# Shaping a minibinder against a ubiquitin-like protein

The target is a ubiquitin-like protein from Marseilleviridae.

Target sequence: MLSDEEKTKIHSILKRRFPERVAVIFYPFRGESYLSKEKFIIHKDTSFAHTMAEVRKYCPSGKTLTVVSSQKRRPLLMTKTMGELVQEHEDNDQILCLLYSEESTFGSFQESERL

Starting binder sequence: SEEEMREADRQFSRILEEAFANDESPVEPFARLIEENSGASESPIFHMYSLDFDIIEQVARVEIEKEKNQ

Co-folded model of the target and the binder:
């Protein structure tokens, strides 16, 4: 997991040299890592649907891939751009952290304030 | 392609070593290398393939370590 110092430096690099791009980082929920690639650089205008289609290439056959935002534990709309999702789900404008699991529920569909 | 990815990793490694030796940030050479090899494609999918987060992470760690040694 990236430290706050690492995130700050990565954001600085992206802002200076790749302002049109977003880092998307997938963390396994409850420690069951099964994606063979979990960190991506994607153009901010790419839809979440297109991003997930690419991410699925790194998901083993037969595994379900359910994703929520790490910060807010909410599902993400497939029609949003990556830039919009970062603005909606993060305190920064270029790094989006997501949780993934085979489980279809993270408890967040009940809209709990416990997170 | 796999061969292009391996060559990119080797070139990034050389850039990191050179930046350390010259006490310079490797970010400018990385950006130039990516631009030269990506052709500045407008396709979001092409941008996804032409840039690897692990390279940016390595650059970030080098810059952090350099700052601690000042």

Every structure and binding outcome described here is a computational prediction, not a measurement.

## Helix 3 and the target's N-terminal region

In the first trial, Ile64Val in the binder's helix 3 is expected to weaken binding. Ile64 rests against Glu5, Glu6 and Lys9 on a target helix, and with valine the binder can no longer be placed reliably. Charged side chains have nonpolar stems that can support packing, and valine, one carbon smaller than isoleucine, may cover them less well. The starting design remains the current lead.

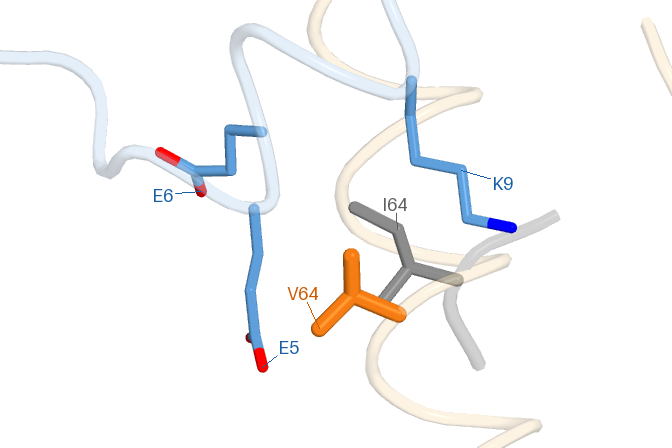
Ile64Val, with the old side chain in gray, the new one in orange, and target Glu5, Glu6 and Lys9 in blue. These views use one predicted model apiece and draw its polar contacts as dashes; only those that persist from model to model count as bonds in the text.

The next trial makes Glu67Asp, a turn further along the helix, and the predicted consequence for complex formation is about nil. Both acids form a salt bridge with target Lys9, whose flexible side chain can presumably adjust to the shorter partner. The change is not kept.

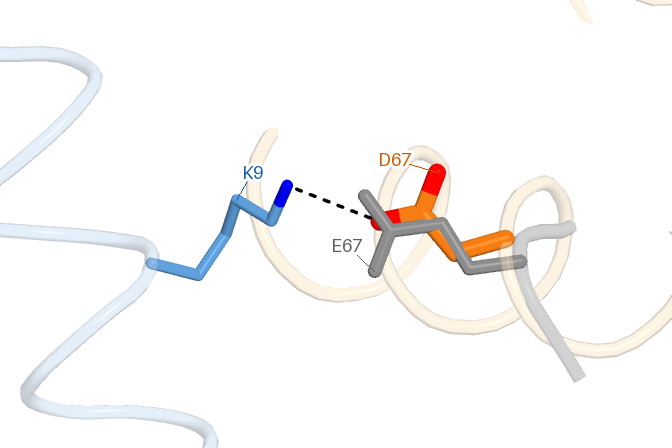
Glu67Asp beside target Lys9.

Owing to Glu57Leu, in the middle of helix 3, the modelled complex strengthens. Glu57 touches target Leu2 and forms a salt bridge with target Lys39. Leucine gives up that bridge, keeps the Leu2 contact and adds packing against target Glu6. A nonpolar side chain plausibly suits Leu2 better and avoids placing a negative charge near Glu6. This variant becomes the current lead.

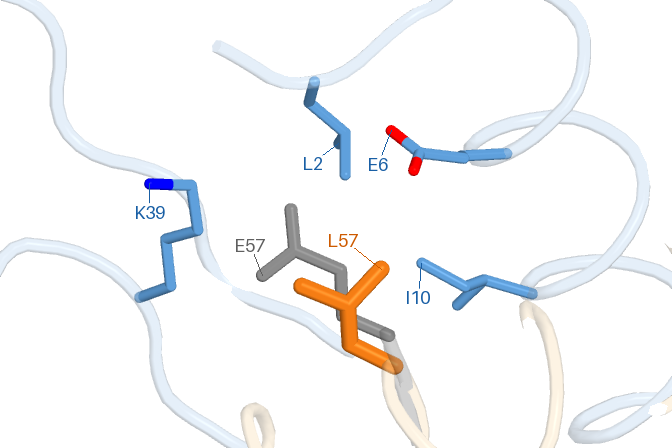
Glu57Leu with target Leu2, Glu6, Ile10 and Lys39.

## The target's hydrophobic patch and the helix beside it

Grafting Phe53Gln onto helix 3 of the current lead greatly loosens its predicted grip on the target. Phe53 lies in a largely hydrophobic patch formed by target Leu2, Ile10 and the strand residues Ala23, Ile25, Lys39, Phe40 and Ile41. The glutamine variant has no dependable bound structure. An amide pays a price for leaving water, and this patch probably offers too little hydrogen bonding to repay it. Phe53 stays.

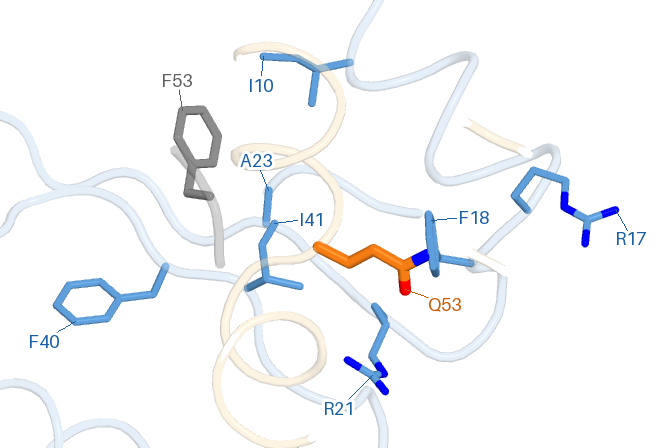
Phe53Gln laid onto the current lead's pose, with target residues including Ile10, Phe18, Ala23, Phe40 and Ile41.

When introduced into the binder, Ile64Asn is predicted to impair binding severely. Where isoleucine packs against target Glu5, Glu6 and Lys9, asparagine leaves the whole arrangement uncertain. It is both short and polar, so it is likely a poorer cover for their nonpolar stems than valine is. The change is dropped.

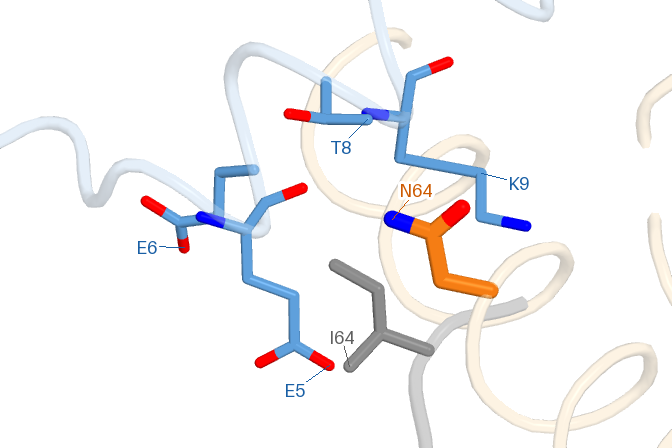
Ile64Asn superimposed on the current lead's pose, with target Glu5, Glu6, Thr8 and Lys9.

For the Ile64Arg variant, the computed interface binds far worse. Arginine might seem a natural partner for target Glu5 and Glu6, but it would also bring a positive charge toward target Lys9, and no convincing complex emerges. Taken with valine and asparagine, this suggests that the site rewards isoleucine's nonpolar bulk despite its charged surroundings. The current lead keeps Ile64.

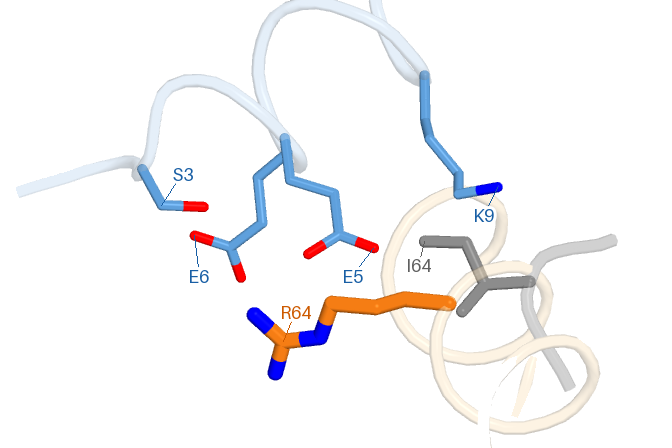
Ile64Arg with target Ser3, Glu5, Glu6 and Lys9.

Phe53Trp is expected to weaken binding sharply. Tryptophan preserves aromatic character, but its larger ring system may not fit where phenylalanine meets target Ala23, Ile25 and Ile41. The variant's placement is too uncertain to confirm any crowding, and it is set aside.

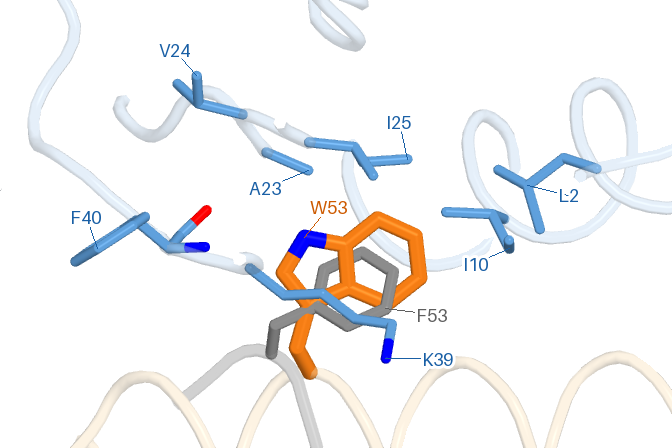
Phe53Trp amid target Leu2, Ile10, Ala23, Val24, Ile25, Lys39 and Phe40.

For Glu67Tyr, near the binder's C-terminus, the predicted consequence is a loss in complex formation. Tyrosine cannot replace the salt bridge to target Lys9, and the model settles on no trustworthy pose. Since aspartate is tolerated here, negative charge seems to matter more than exact length. Glu67 is retained.

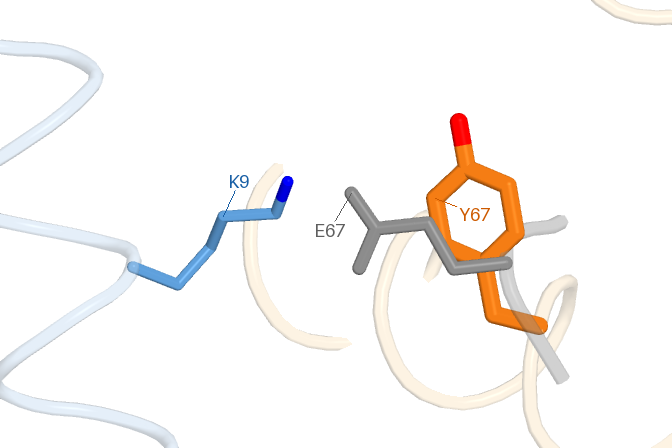
Glu67Tyr beside target Lys9.

With Val27Tyr and Ile64Pro made together, the modelled complex weakens greatly. In the current lead, Val27 in helix 2 touches target Ile13 and Arg17, while Ile64 covers target Glu5, Glu6 and Lys9. The variant's contacts cannot be read with confidence. Tyrosine may crowd its site and proline may distort helix 3, but the trial does not separate their effects. Neither is kept.

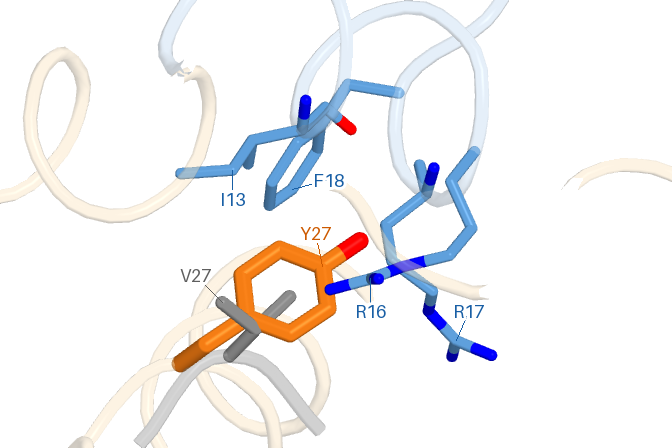
Val27Tyr laid onto the current lead's pose, with target Ile13, Arg16, Arg17 and Phe18.

Placing Glu63Pro in the current lead loosens its predicted grip by a wide margin. Glu63 lies against target Lys9 and forms salt bridges with both Lys9 and Arg16, whereas the proline variant finds no well-defined position on the target. Proline removes the charge along with a backbone hydrogen bond donor inside helix 3, and either loss could be responsible. The change is discarded.

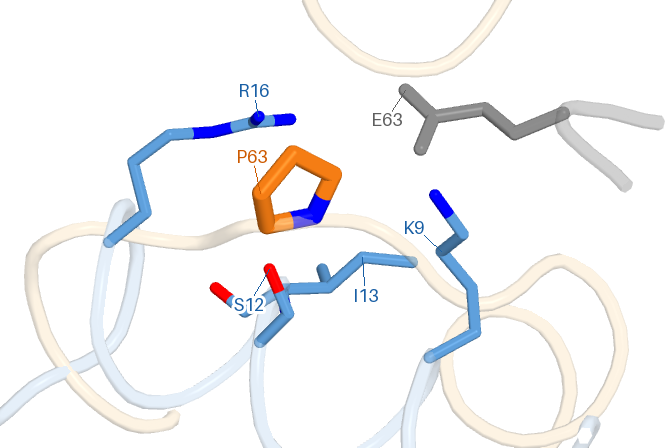
Glu63Pro overlaid on the current lead's pose, with target Lys9, Ser12, Ile13 and Arg16.

## The surface around target Phe18 and Ile41

Introduced into helix 3, Asp52Leu is predicted to improve binding greatly. Asp52 forms a salt bridge with Lys37 in a target loop, while leucine instead nestles against target Phe18 and Ile41. Covering these hydrophobic side chains is probably worth more than an ion pair that must compete with water.

Contacts shift elsewhere too. Binder Glu42 gains a hydrogen bond to target His50, though it also approaches the like-charged target Glu54, and binder Ser43 gains a hydrogen bond to Glu54. In helix 2, Val27 leaves target Ile13 and Arg17, and Ile34 leaves target Phe18. The benefit may therefore include a broader reseating of the binder. Leu52 joins Leu57 in the current lead.

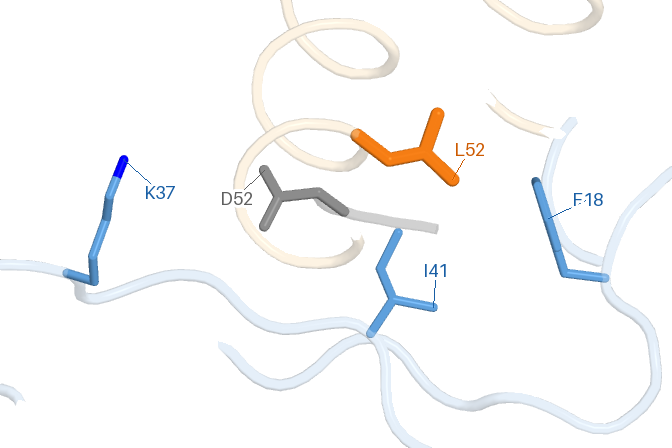
Asp52Leu with target Phe18, Lys37 and Ile41.

For the variant carrying Glu42Thr and Tyr49Asp, both in helix 3, the computed interface binds far worse. Thr42 has no lasting contact with the target, so the hydrogen bond and packing with target His50 disappear, as does the close approach to Glu54. Tyr49 lies against target Phe18, Arg21 and Ile41 and hydrogen-bonds to Arg21, whereas aspartate only grazes target Phe40.

Also lost are binder Glu35's salt bridge to target Arg17, Ser50's hydrogen bond to the backbone of target Lys39, and Leu57's packing against that lysine. Removing the tyrosine is a plausible cause, although the paired changes leave this open. Neither is carried forward.

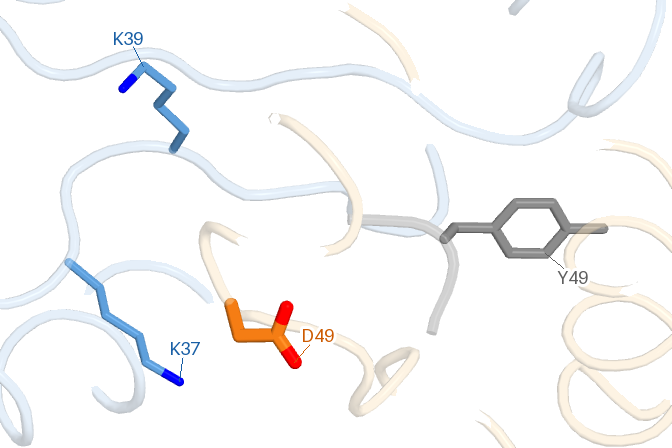
Tyr49Asp, with the old binder laid onto the new pose and target Lys37 and Lys39 drawn.

Together, Tyr49Ile and Phe53Met are expected to weaken binding substantially. Ile49 reaches target Phe40 and Ile41 but lacks tyrosine's contacts with Phe18 and Arg21. Met53 keeps target Ala23, Lys39 and Ile41 and adds Ile10, while losing Ile25 and Phe40.

Elsewhere, binder Val27 picks up target Phe18 and binder His47 engages target Lys37, but binder Glu35 and Ser43 lose their links to target Arg17 and Glu54, respectively. Nonpolar character alone is apparently not enough at this pair of positions, though each change's share is unknown. The current lead stands.

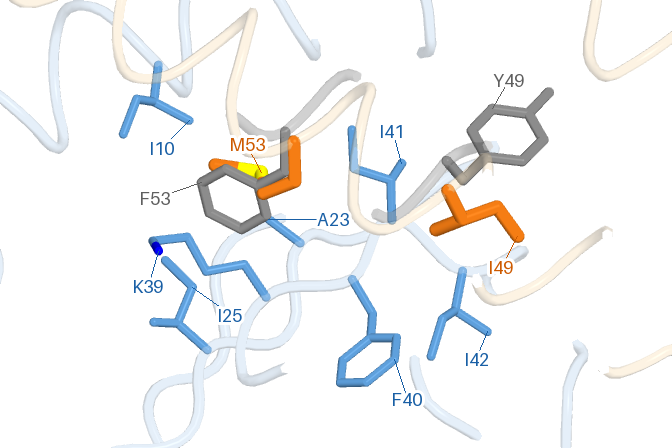
Tyr49Ile and Phe53Met with target Ile10, Ala23, Ile25, Lys39, Phe40, Ile41 and Ile42.

## The first half of helix 3

Pro44Leu, near the start of helix 3, brings a predicted gain in complex formation. Neither residue touches the target consistently, so the contacts do not explain the result. One possibility is that replacing proline steadies the helix that presents nearby interface residues. Leu44 becomes part of the current lead.

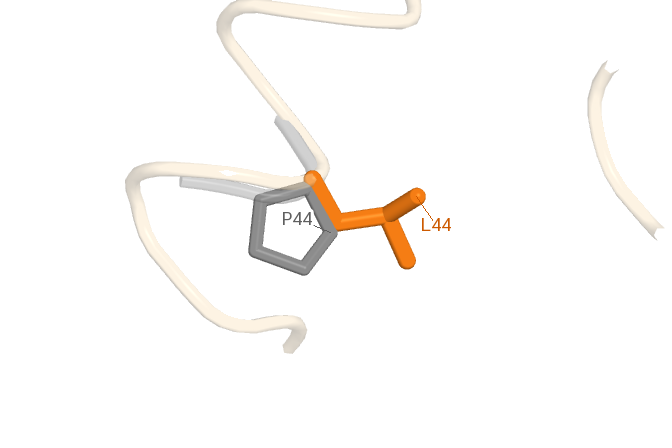
Pro44Leu, with no target residue close enough to be drawn.

As a result of Tyr49Leu, the modelled complex weakens. Leucine holds on to target Ile41 but loses the packing against Phe18 and Arg21 and the hydrogen bond to Arg21. This trial isolates position 49 and suggests that tyrosine's long, flat side chain and polar tip suit the site, consistent with the paired trials that remove it. Tyr49 stays.

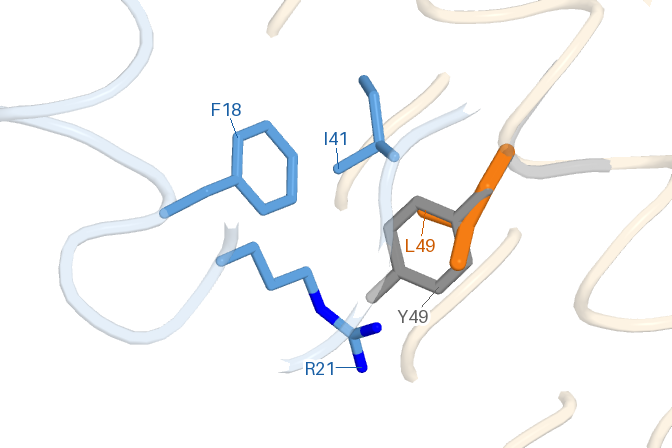
Tyr49Leu with target Phe18, Arg21 and Ile41.

Grafting Phe53Ile onto the current lead leaves its predicted grip about the same. Isoleucine still meets target Lys39, Phe40 and Ile41, although it no longer reaches Ala23 or Ile25, and binder Ser50 loses its hydrogen bond to the Lys39 backbone. An aromatic ring thus seems dispensable in this design. Alongside the glutamine and tryptophan trials on an earlier lead, this points to a need for a nonpolar side chain of suitable size. With no gain from the change, Phe53 remains.

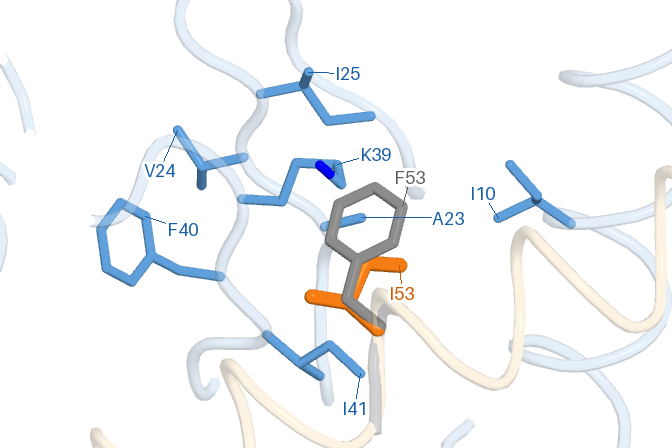
Phe53Ile among target Ile10, Ala23, Val24, Ile25, Lys39, Phe40 and Ile41.

When introduced into the binder, Phe46Arg has little effect on predicted binding. Phe46 sits against target Phe40, Ile42 and Glu54. Arginine gives up Ile42 but adds a salt bridge to Glu54, plus packing and a hydrogen bond with target Tyr58, while coming near the like charge of target Lys57.

Binder Ala31 gains contact with target Arg17, but binder Glu42 and Ser43 lose hydrogen bonds to target His50 and Lys57, and binder Leu57 parts from target Lys39. The gains and losses appear to cancel, and the change is not adopted.

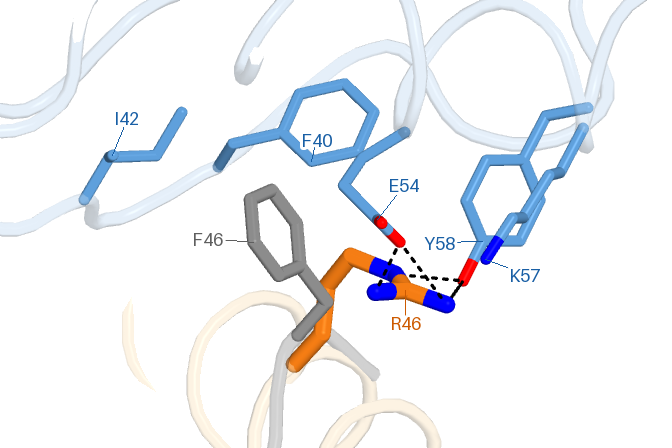
Phe46Arg with target Phe40, Ile42, Glu54, Lys57 and Tyr58.

For the variant combining Phe30Ala in helix 2 with His47Tyr in helix 3, the interface is predicted to bind better. Position 30 makes no persistent target contact before or after. Tyr47 preserves histidine's packing against target Lys37 and also reaches target Tyr58, while binder Glu28 loses its packing on target Arg17 and binder Glu42 its hydrogen bond to target His50. Tyrosine's longer reach may help, but an indirect effect of Ala30 cannot be excluded. Both changes are kept.

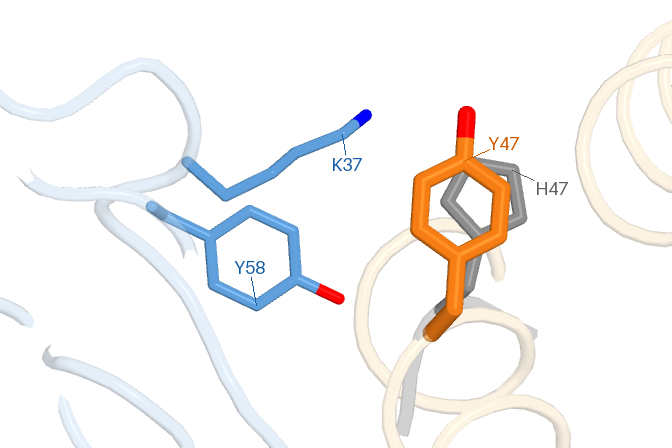
His47Tyr with target Lys37 and Tyr58.

## The interface as a whole

The best design of the series carries Phe30Ala, Pro44Leu, His47Tyr, Asp52Leu and Glu57Leu. It is predicted to bind far better than the starting design, and its interface is modelled with confidence.

Final binder sequence: SEEEMREADRQFSRILEEAFANDESPVEPAARLIEENSGASESLIFYMYSLLFDIILQVARVEIEKEKNQ

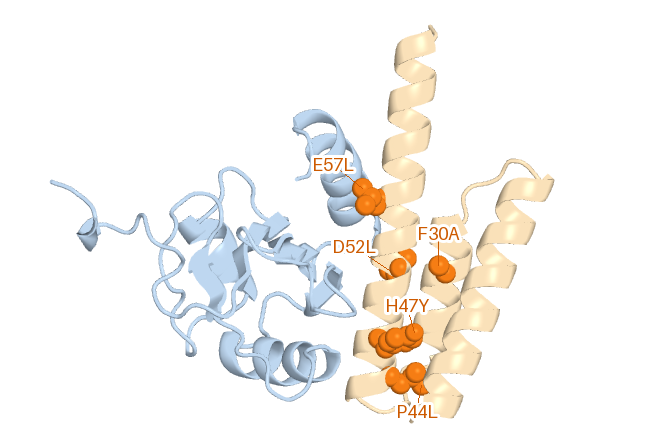
The whole final complex, with the target in pale blue, the binder in pale orange, and side chains that differ from the start as orange spheres.

The predictions favor a binder whose helix 3 lays a hydrophobic face across the target's strands and Phe18. That means tyrosine at binder position 49, where it also hydrogen-bonds to target Arg21, leucine at 52, and phenylalanine or isoleucine at 53. At both 52 and 57, leucine is preferred to the original acid, even at the cost of a salt bridge. Toward the binder's C-terminus, the models favor isoleucine at 64 and an acid at 67 facing target Lys9.

Near the start of helix 3, position 46 accepts phenylalanine or arginine, leucine is preferred to proline at 44, and Tyr47 is favored in combination with Ala30. Helix 2 flanks the interface, with Val27 and Ala31 against target Phe18 and Glu28 and Glu35 paired with target Arg17, though no trial tests these positions alone.

The predictions argue against glutamine or tryptophan at binder position 53, smaller or polar residues at 64, removing the tyrosine at 49 or the charge at 67, and introducing proline into helix 3.